# Minibinder variants against a Zn-ribbon OB-fold protein

The target is a Zn-ribbon domain-containing OB-fold protein from Nocardioides immobilis.

Target sequence: MERFPIVEVTAEPELEPYWSAAREGRLVLARCSVCGATPWMPRPFCSTHPRAVVEWIETGGRATIYSWTTVMKGEGVFKDSSPYVLAVVELEDGPRILTNVVTGDDEHLCIGQPVSAVFDHRAAGGSILRFITDDARTGTPLAGAQHGN

Starting binder, the first reference: GLSPEQQQLIQLAQEFAMMFQMMVQQGQVDPKLNEEKEFEVEVKGKPLKVIVVLKSEEEEKIAGLNVKYMAFEMKAFDGDKKVPMDILFPNQ

The predicted pose of the binder on its target:
């Protein structure tokens, strides 16, 4: 976590179930009661079934790496963090999520590798979802981080 | 039309376009209208240079959420070879 910059967010009131859970280190998603879709980012509506009720479902925060990209020379708040990894992770029975993955010092990422949700609580506007590998979880405690399990 | 190599390059560029959209949503990049943002990336082991430009920006309230519509144009290069089409994509 500390090697990533603090990114401020504005938590929308309509998404309070998500943000409230995130502050407690829990990952919840909105699921369409008709088709079961769980889009990322969470929304209080289903775009395909606009009259359907959405259900806020807690996940275990377990995922696998679907793909990753290394940004060798980048822009924005992460500019001085280059090179860095962007990863798409696939939640168990859930959506794909673009995130940063906290890794061990010399760890190589693999497609299908297990990762778990953790939250960066350093920002005042809300807790930021990241993912962590097993190696990083057991080897390097992170200031301000909480595991999403 | 397009060769298999060109189709692969377009697909890789589109994959980064998706990641770029999420970078903006998460505040990792703050795009400004008509300003080029340049990245050197490696997507599935393939190095690309990517230039992204914010072309338009609108904001709308939907179901109580402020939804920002941004339209981007992306140019991608494999070395000196430009991917044969510009990639246009929305972001919110």
């Amino acid at each position: 976590m500390e090697r990533f910059p603090i990114v401020e967010v504005t938590a929308e009131p309509e998404l309070e179930p998500y943000w409230s859970a995130a502050r407690e280190g829990r990952l919840v998603l909105a699921r369409c009661s008709v088709c079961g879709a769980t889009p990322w980012m969470p929304r209080p509506f289903c775009s395909t079934h606009p009259r359907a009720v959405v259900e806020w479902i807690e996940t275990g925060g377990r995922a696998t790496i679907y793909s990753w990209t290394t940004v060798m020379k980048g822009e924005g708040v992460f500019k001085d963090s280059s090179p860095y990894v962007l990863a798409v992770v696939e939640l168990e029975d859930g959506p794909r999520i673009l995130t940063n993955v906290v890794t061990g010092d010399d760890e190589h990422l693999c497609i299908g590798q297990p990762v778990s949700a953790v939250f960066d609580h350093r920002a005042a506007g809300g807790s930021i979802l990241r993912f962590i590998t097993d190696d990083a979880r057991t080897g390097t405690p992170l200031a301000g981080a909480q595991h999403g399990n | 039309g397009l060769s298999p190599e060109q189709q692969q390059l377009i697909q890789l560029a589109q994959e980064f376009a998706m990641m770029f959209q999420m970078m903006v949503q998460q505040g990792q990049v703050d795009p400004k209208l008509n300003e080029e943002k340049e990245f050197e990336v490696e997507v599935k082991g393939k190095p690309l240079k990517v230039i992204v430009v914010l072309k338009s920006e609108e904001e709308e309230k939907i179901a109580g959420l402020n939804v920002k519509y941004m339209a981007f144009e992306m140019k991608a290069f494999d070395g000196d070879k430009k991917v044969p089409m510009d990639i246009l994509f929305p972001n919110q």

Every structure here is computed, and every binding outcome is a prediction drawn from a modeled interface, not a measurement.

## 1. Q28L

Briefly: Q28L and binding? The prediction improves, and this variant becomes the reference. In a binder loop, Leu28 keeps the backbone hydrogen bond to target Val77 and the contact with Phe78. It gives up a hydrogen bond to Asn100 but adds packing against Val77, so a nonpolar side chain seems to suit this hydrophobic pair. Nearby, binder Met23 gains contact with target Leu98, and binder Gln26 with Trp40 and Met41.

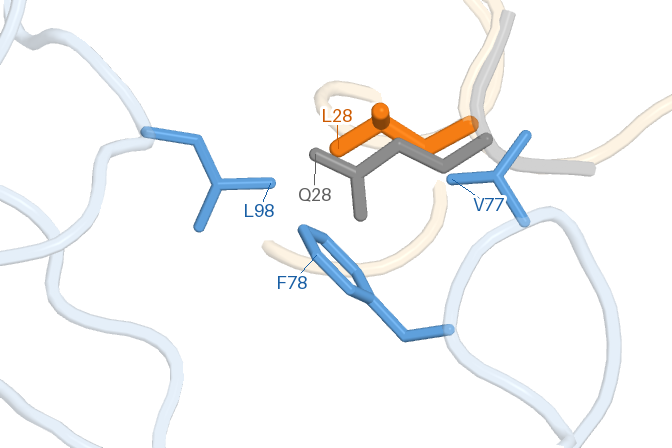
Q28L near target Val77, Phe78 and Leu98, with the old side chain gray, the new one orange and target residues blue. These views use one predicted model apiece and draw its polar contacts as dashes; some don't hold up in repeat predictions, and the text doesn't count them.

## 2. E40M and I62Q

Consider E40M with I62Q. Do they raise, lower or preserve binding? They lower predicted binding sharply, leaving no reliable pose. In the reference, Glu40 on the binder's first strand pairs its backbone with target Met72 and Lys73, while Ile62 on the second strand rests against target Phe45. Losing an acid beside lysine or a hydrophobic partner for phenylalanine could each be costly.

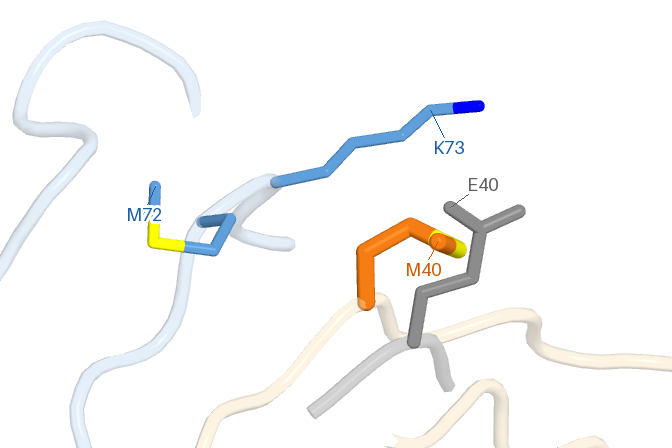
E40M beside target Met72 and Lys73.

## 3. Q26D and V53I

Do Q26D and V53I improve binding? No, the prediction is far worse, with no dependable complex. Gln26, in the binder's first helix, hydrogen-bonds to target Trp40 and the Leu98 backbone. Aspartate is shorter and lacks a donor group, a plausible cause. Binder Val53 has no lasting target contact, but its substitution could disturb the fold.

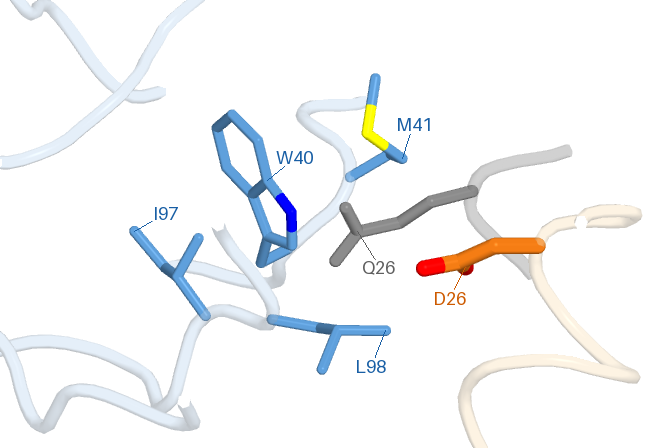
Q26D among target Trp40, Met41, Ile97 and Leu98.

## 4. E15R and M23Y

Could E15R with M23Y weaken the interaction? Yes, severely: the model cannot place the binder with confidence. On the binder's helix, Glu15 hydrogen-bonds to target Ser67, and Met23 fits against Leu86 and Leu98. A rigid tyrosine ring may crowd those leucines, though the charge reversal could also matter.

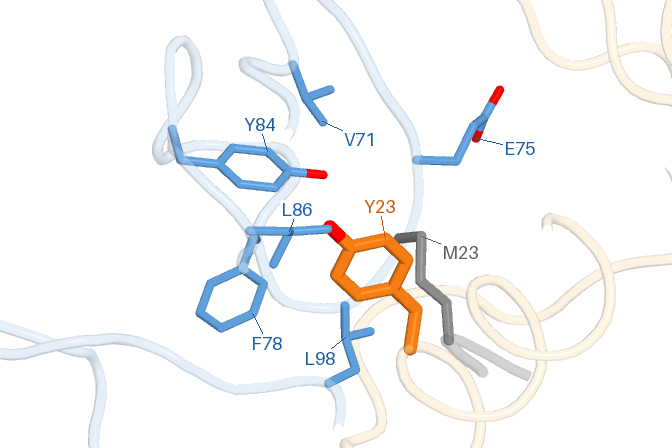
M23Y overlaid on the reference pose, near target Phe78, Tyr84, Leu86 and Leu98.

## 5. Q92F

Briefly: Q92F and binding? It impairs predicted binding. Neither glutamine nor phenylalanine at the binder's last residue touches the target consistently, so the contacts do not explain the drop.

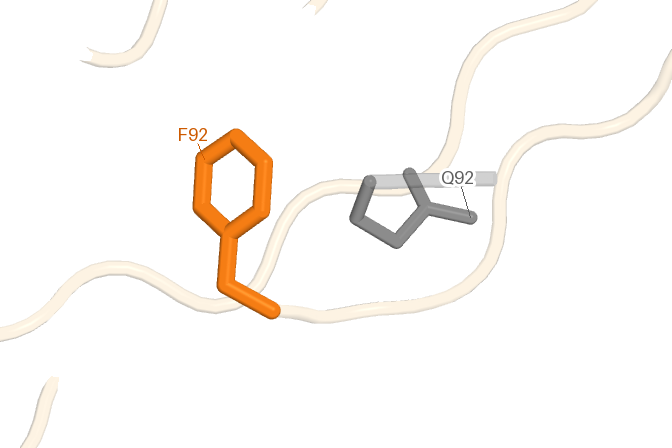
Q92F, with no target residue close enough to draw.

## 6. F39E

Consider F39E. Does it raise, lower or preserve binding? It greatly lowers predicted binding, and no convincing pose remains. Phe39, on the binder's first strand, lies against target Gly74 and Glu75. Glutamate removes that broad ring and brings a negative charge toward another, probably a poor match on both grounds.

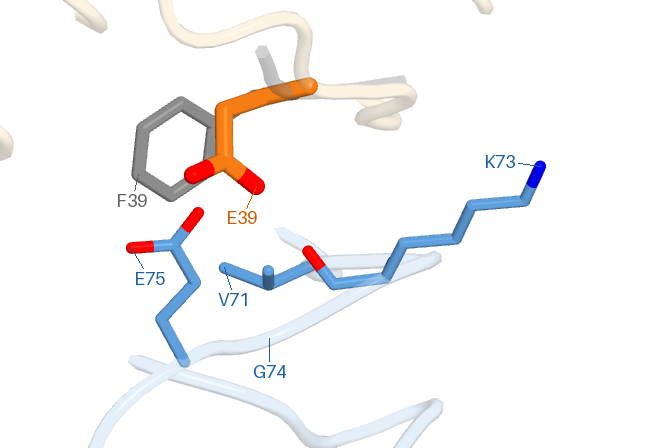
F39E near target Val71, Lys73, Gly74 and Glu75.

## 7. K37Y, E42A and Q92F

Do K37Y, E42A and Q92F improve binding? No, the variant is predicted to be much worse and has no trustworthy pose. On the binder's first strand, Lys37 touches target Glu75, and Glu42 pairs its backbone with Thr70. Alanine could keep those hydrogen bonds but favors strands poorly. With Q92F already unfavorable alone, the cause is unresolved.

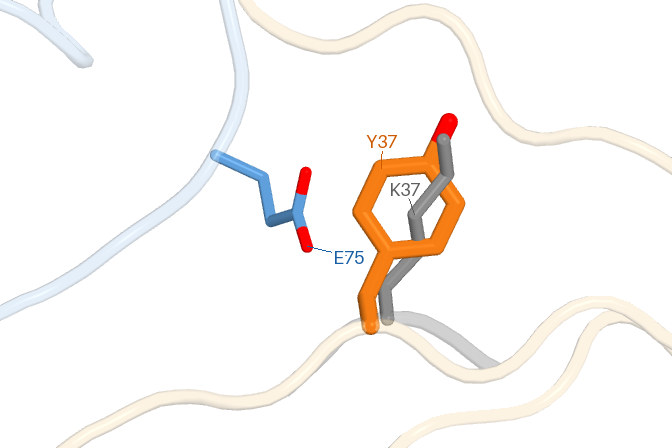
K37Y overlaid on the reference pose, beside target Glu75.

## 8. E15R, L28N and G64P

Could E15R, L28N and G64P weaken the interaction? Yes, the predicted loss is large, and the pose becomes uncertain. Asparagine would offer target Val77 and Phe78 less nonpolar surface than binder Leu28 does. Proline may strain the binder loop where Gly64 grazes target Glu14, and E15R again alters the partner of target Ser67. Any of these could contribute.

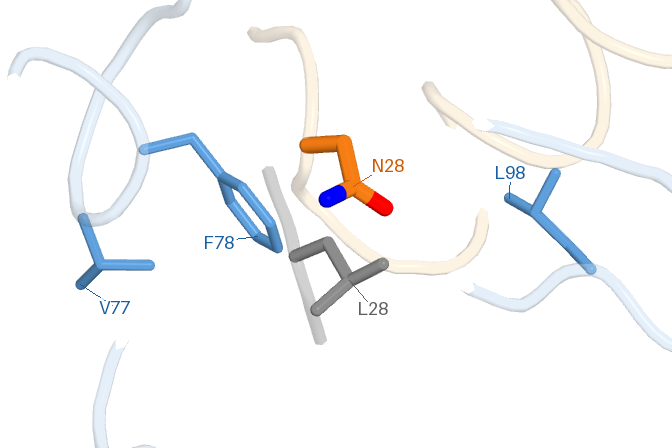
L28N near target Val77, Phe78 and Leu98.

## 9. F39V, E40S and K44A

Briefly: F39V, E40S and K44A and binding? They badly impair predicted binding, with no credible docking. Valine offers target Gly74 and Glu75 less surface than binder Phe39, and serine removes the acid beside target Lys73. Binder Lys44 has no regular target contact, so the strand substitutions are the likelier causes.

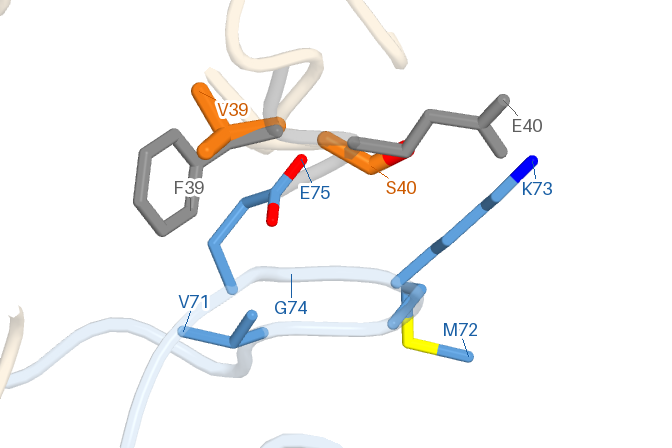
F39V and E40S overlaid on the reference pose, along target Val71 to Glu75.

## 10. K37Y, L65F and Q92F

Consider K37Y, L65F and Q92F. Do they raise, lower or preserve binding? They raise predicted binding, and all three enter the reference. On the binder's third strand, Phe65 keeps leucine's contacts with target Glu14 and Pro44 and also reaches Phe45, a natural partner for an aromatic ring. Binder Tyr37 still touches target Glu75, while Phe92 only brushes Arg43.

The new ring contact is an appealing explanation, but L65F is never tested alone. Variant 7 shares the other two substitutions, suggesting that E42A hurts there, L65F helps here, or both.

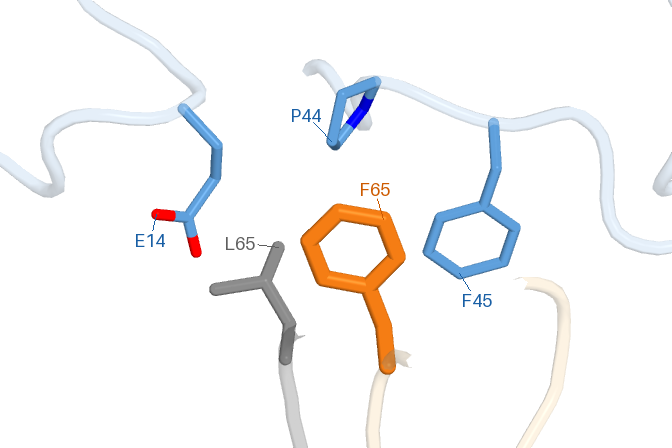
L65F beside target Glu14, Pro44 and Phe45.

## 11. F65E

Does F65E improve binding? No, predicted binding falls steeply, and the model finds no firm pose. A charged group replaces the binder ring that covers target Pro44 and Phe45, and it may repel target Glu14. Since leucine and phenylalanine both support a pose, this site appears to need a nonpolar side chain.

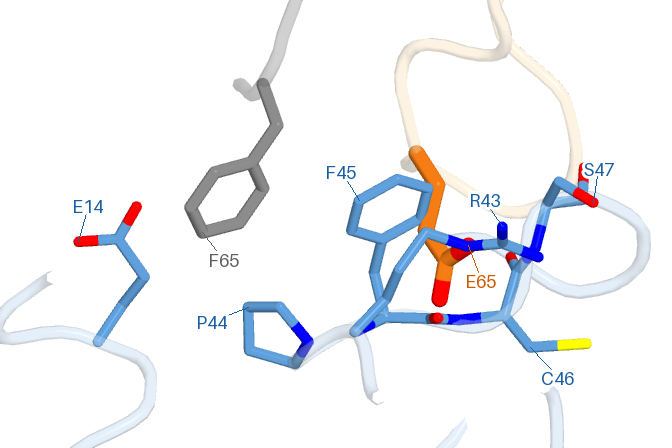
F65E overlaid on the reference pose, near target Glu14, Arg43, Pro44 and Phe45.

## 12. E40D and L88R

Could E40D with L88R weaken the interaction? Unlikely; the pair is predicted to strengthen it and joins the reference. Binder Asp40 retains the negative charge, the backbone bonds to target Met72 and Lys73, and the packing against Lys73. Position 88, on the binder's fourth strand, stays clear of the target. Binder Met19 trades target Trp68 for Leu86 and Leu98, hinting at a reseated helix, but neither substitution can be credited alone.

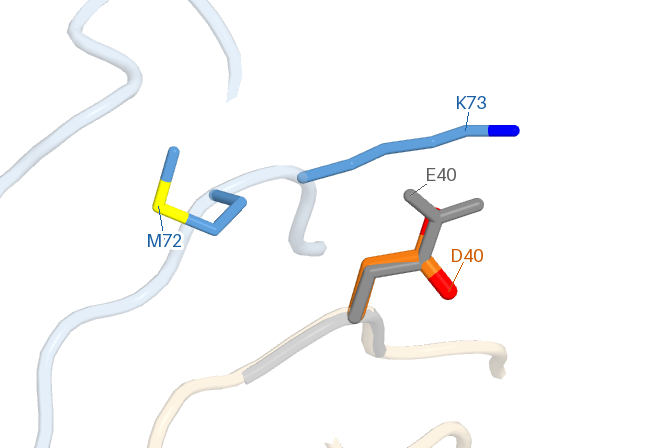
E40D beside target Met72 and Lys73.

## 13. E15L, E38L and D40A

Briefly: E15L, E38L and D40A and binding? The prediction worsens drastically, and no pose is convincing. Binder Glu15 now lacks a stable target contact, and Glu38 only skims target Lys73 to Glu75, whereas Asp40 sits directly against Lys73. Every variant lacking an acid at 40 loses its pose, although each carries other substitutions too.

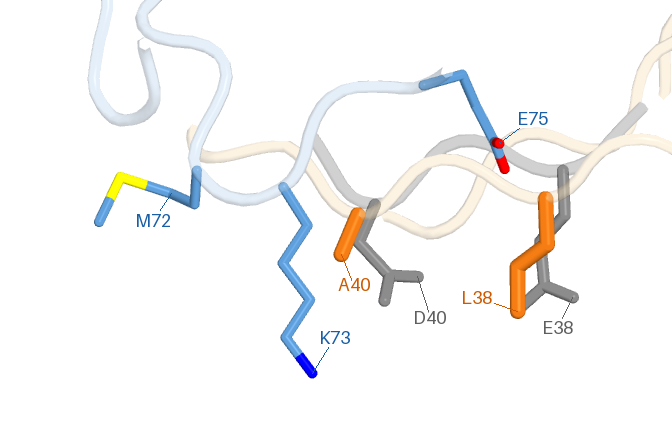
E38L and D40A near target Met72, Lys73 and Glu75.

## 14. L28M

Consider L28M. Does it raise, lower or preserve binding? It roughly preserves predicted binding, so the reference keeps leucine. Binder Met28 retains the backbone bond to target Val77, but its side chain moves from Val77 and Phe78 to Leu86 and Leu98. One hydrophobic contact patch apparently serves as well as the other.

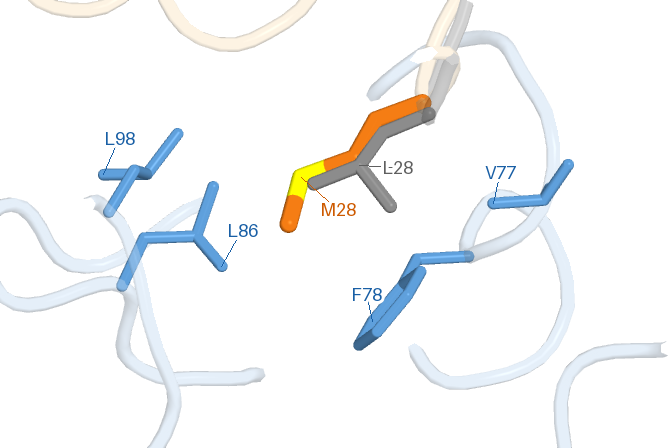
L28M among target Val77, Phe78, Leu86 and Leu98.

## 15. E42D and F92L

Do E42D and F92L improve binding? No, they make predicted binding worse. In the reference, binder Phe92 has settled against target Arg43, Phe45 and Ser47; leucine reaches only Arg43. Binder Asp42 keeps the backbone pairing with target Thr70, and binder Lys44 gains pairing with Trp68. The lost ring contacts may outweigh that gain, though aspartate's weak strand preference could also contribute.

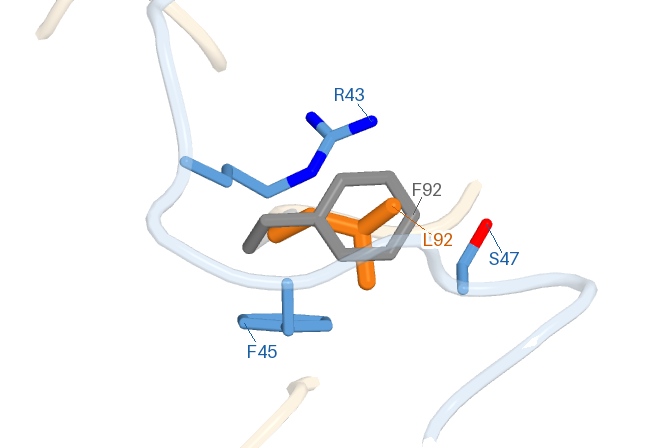
F92L near target Arg43, Phe45 and Ser47.

## What the target wants

Variant 12 is the best design, carrying Q28L, K37Y, E40D, L65F, L88R and Q92F. It has a confident modeled interface and is predicted to bind far better than the start.

Final binder: GLSPEQQQLIQLAQEFAMMFQMMVQQGLVDPKLNEEYEFDVEVKGKPLKVIVVLKSEEEEKIAGFNVKYMAFEMKAFDGDKKVPMDIRFPNF

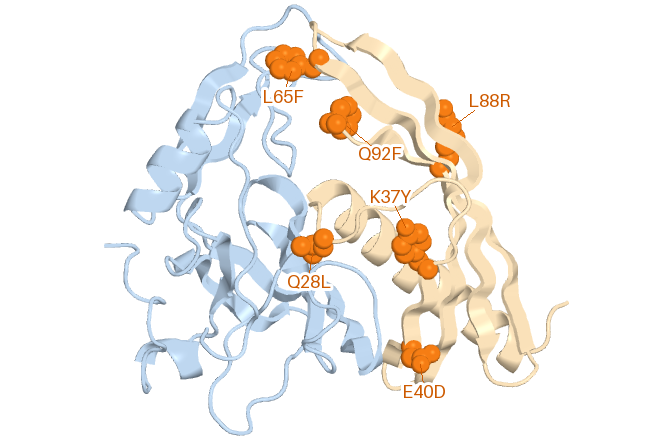
The final complex, with the target pale blue, the binder pale orange and side chains that differ from the start as orange spheres.

The predictions favor a binder strand paired with target Thr70, Met72 and Lys73, carrying phenylalanine at 39, an acid at 40 and glutamate at 42. They also favor hydrophobic cover around target Leu86 and Leu98 from binder Met19, Met22 and Met23, with Gln26 supplying hydrogen bonds and leucine or methionine at 28. Around target Phe45, the preferred design places binder Ile62, Ala63, Phe65 and Phe92, although Phe92 is unfavorable when introduced alone.

The clearest substitutions to avoid put glutamate at 39 or 65. Removing the acid at 40, shortening Gln26 and enlarging Met23 also look risky in the predictions, but that evidence comes only from combined substitutions.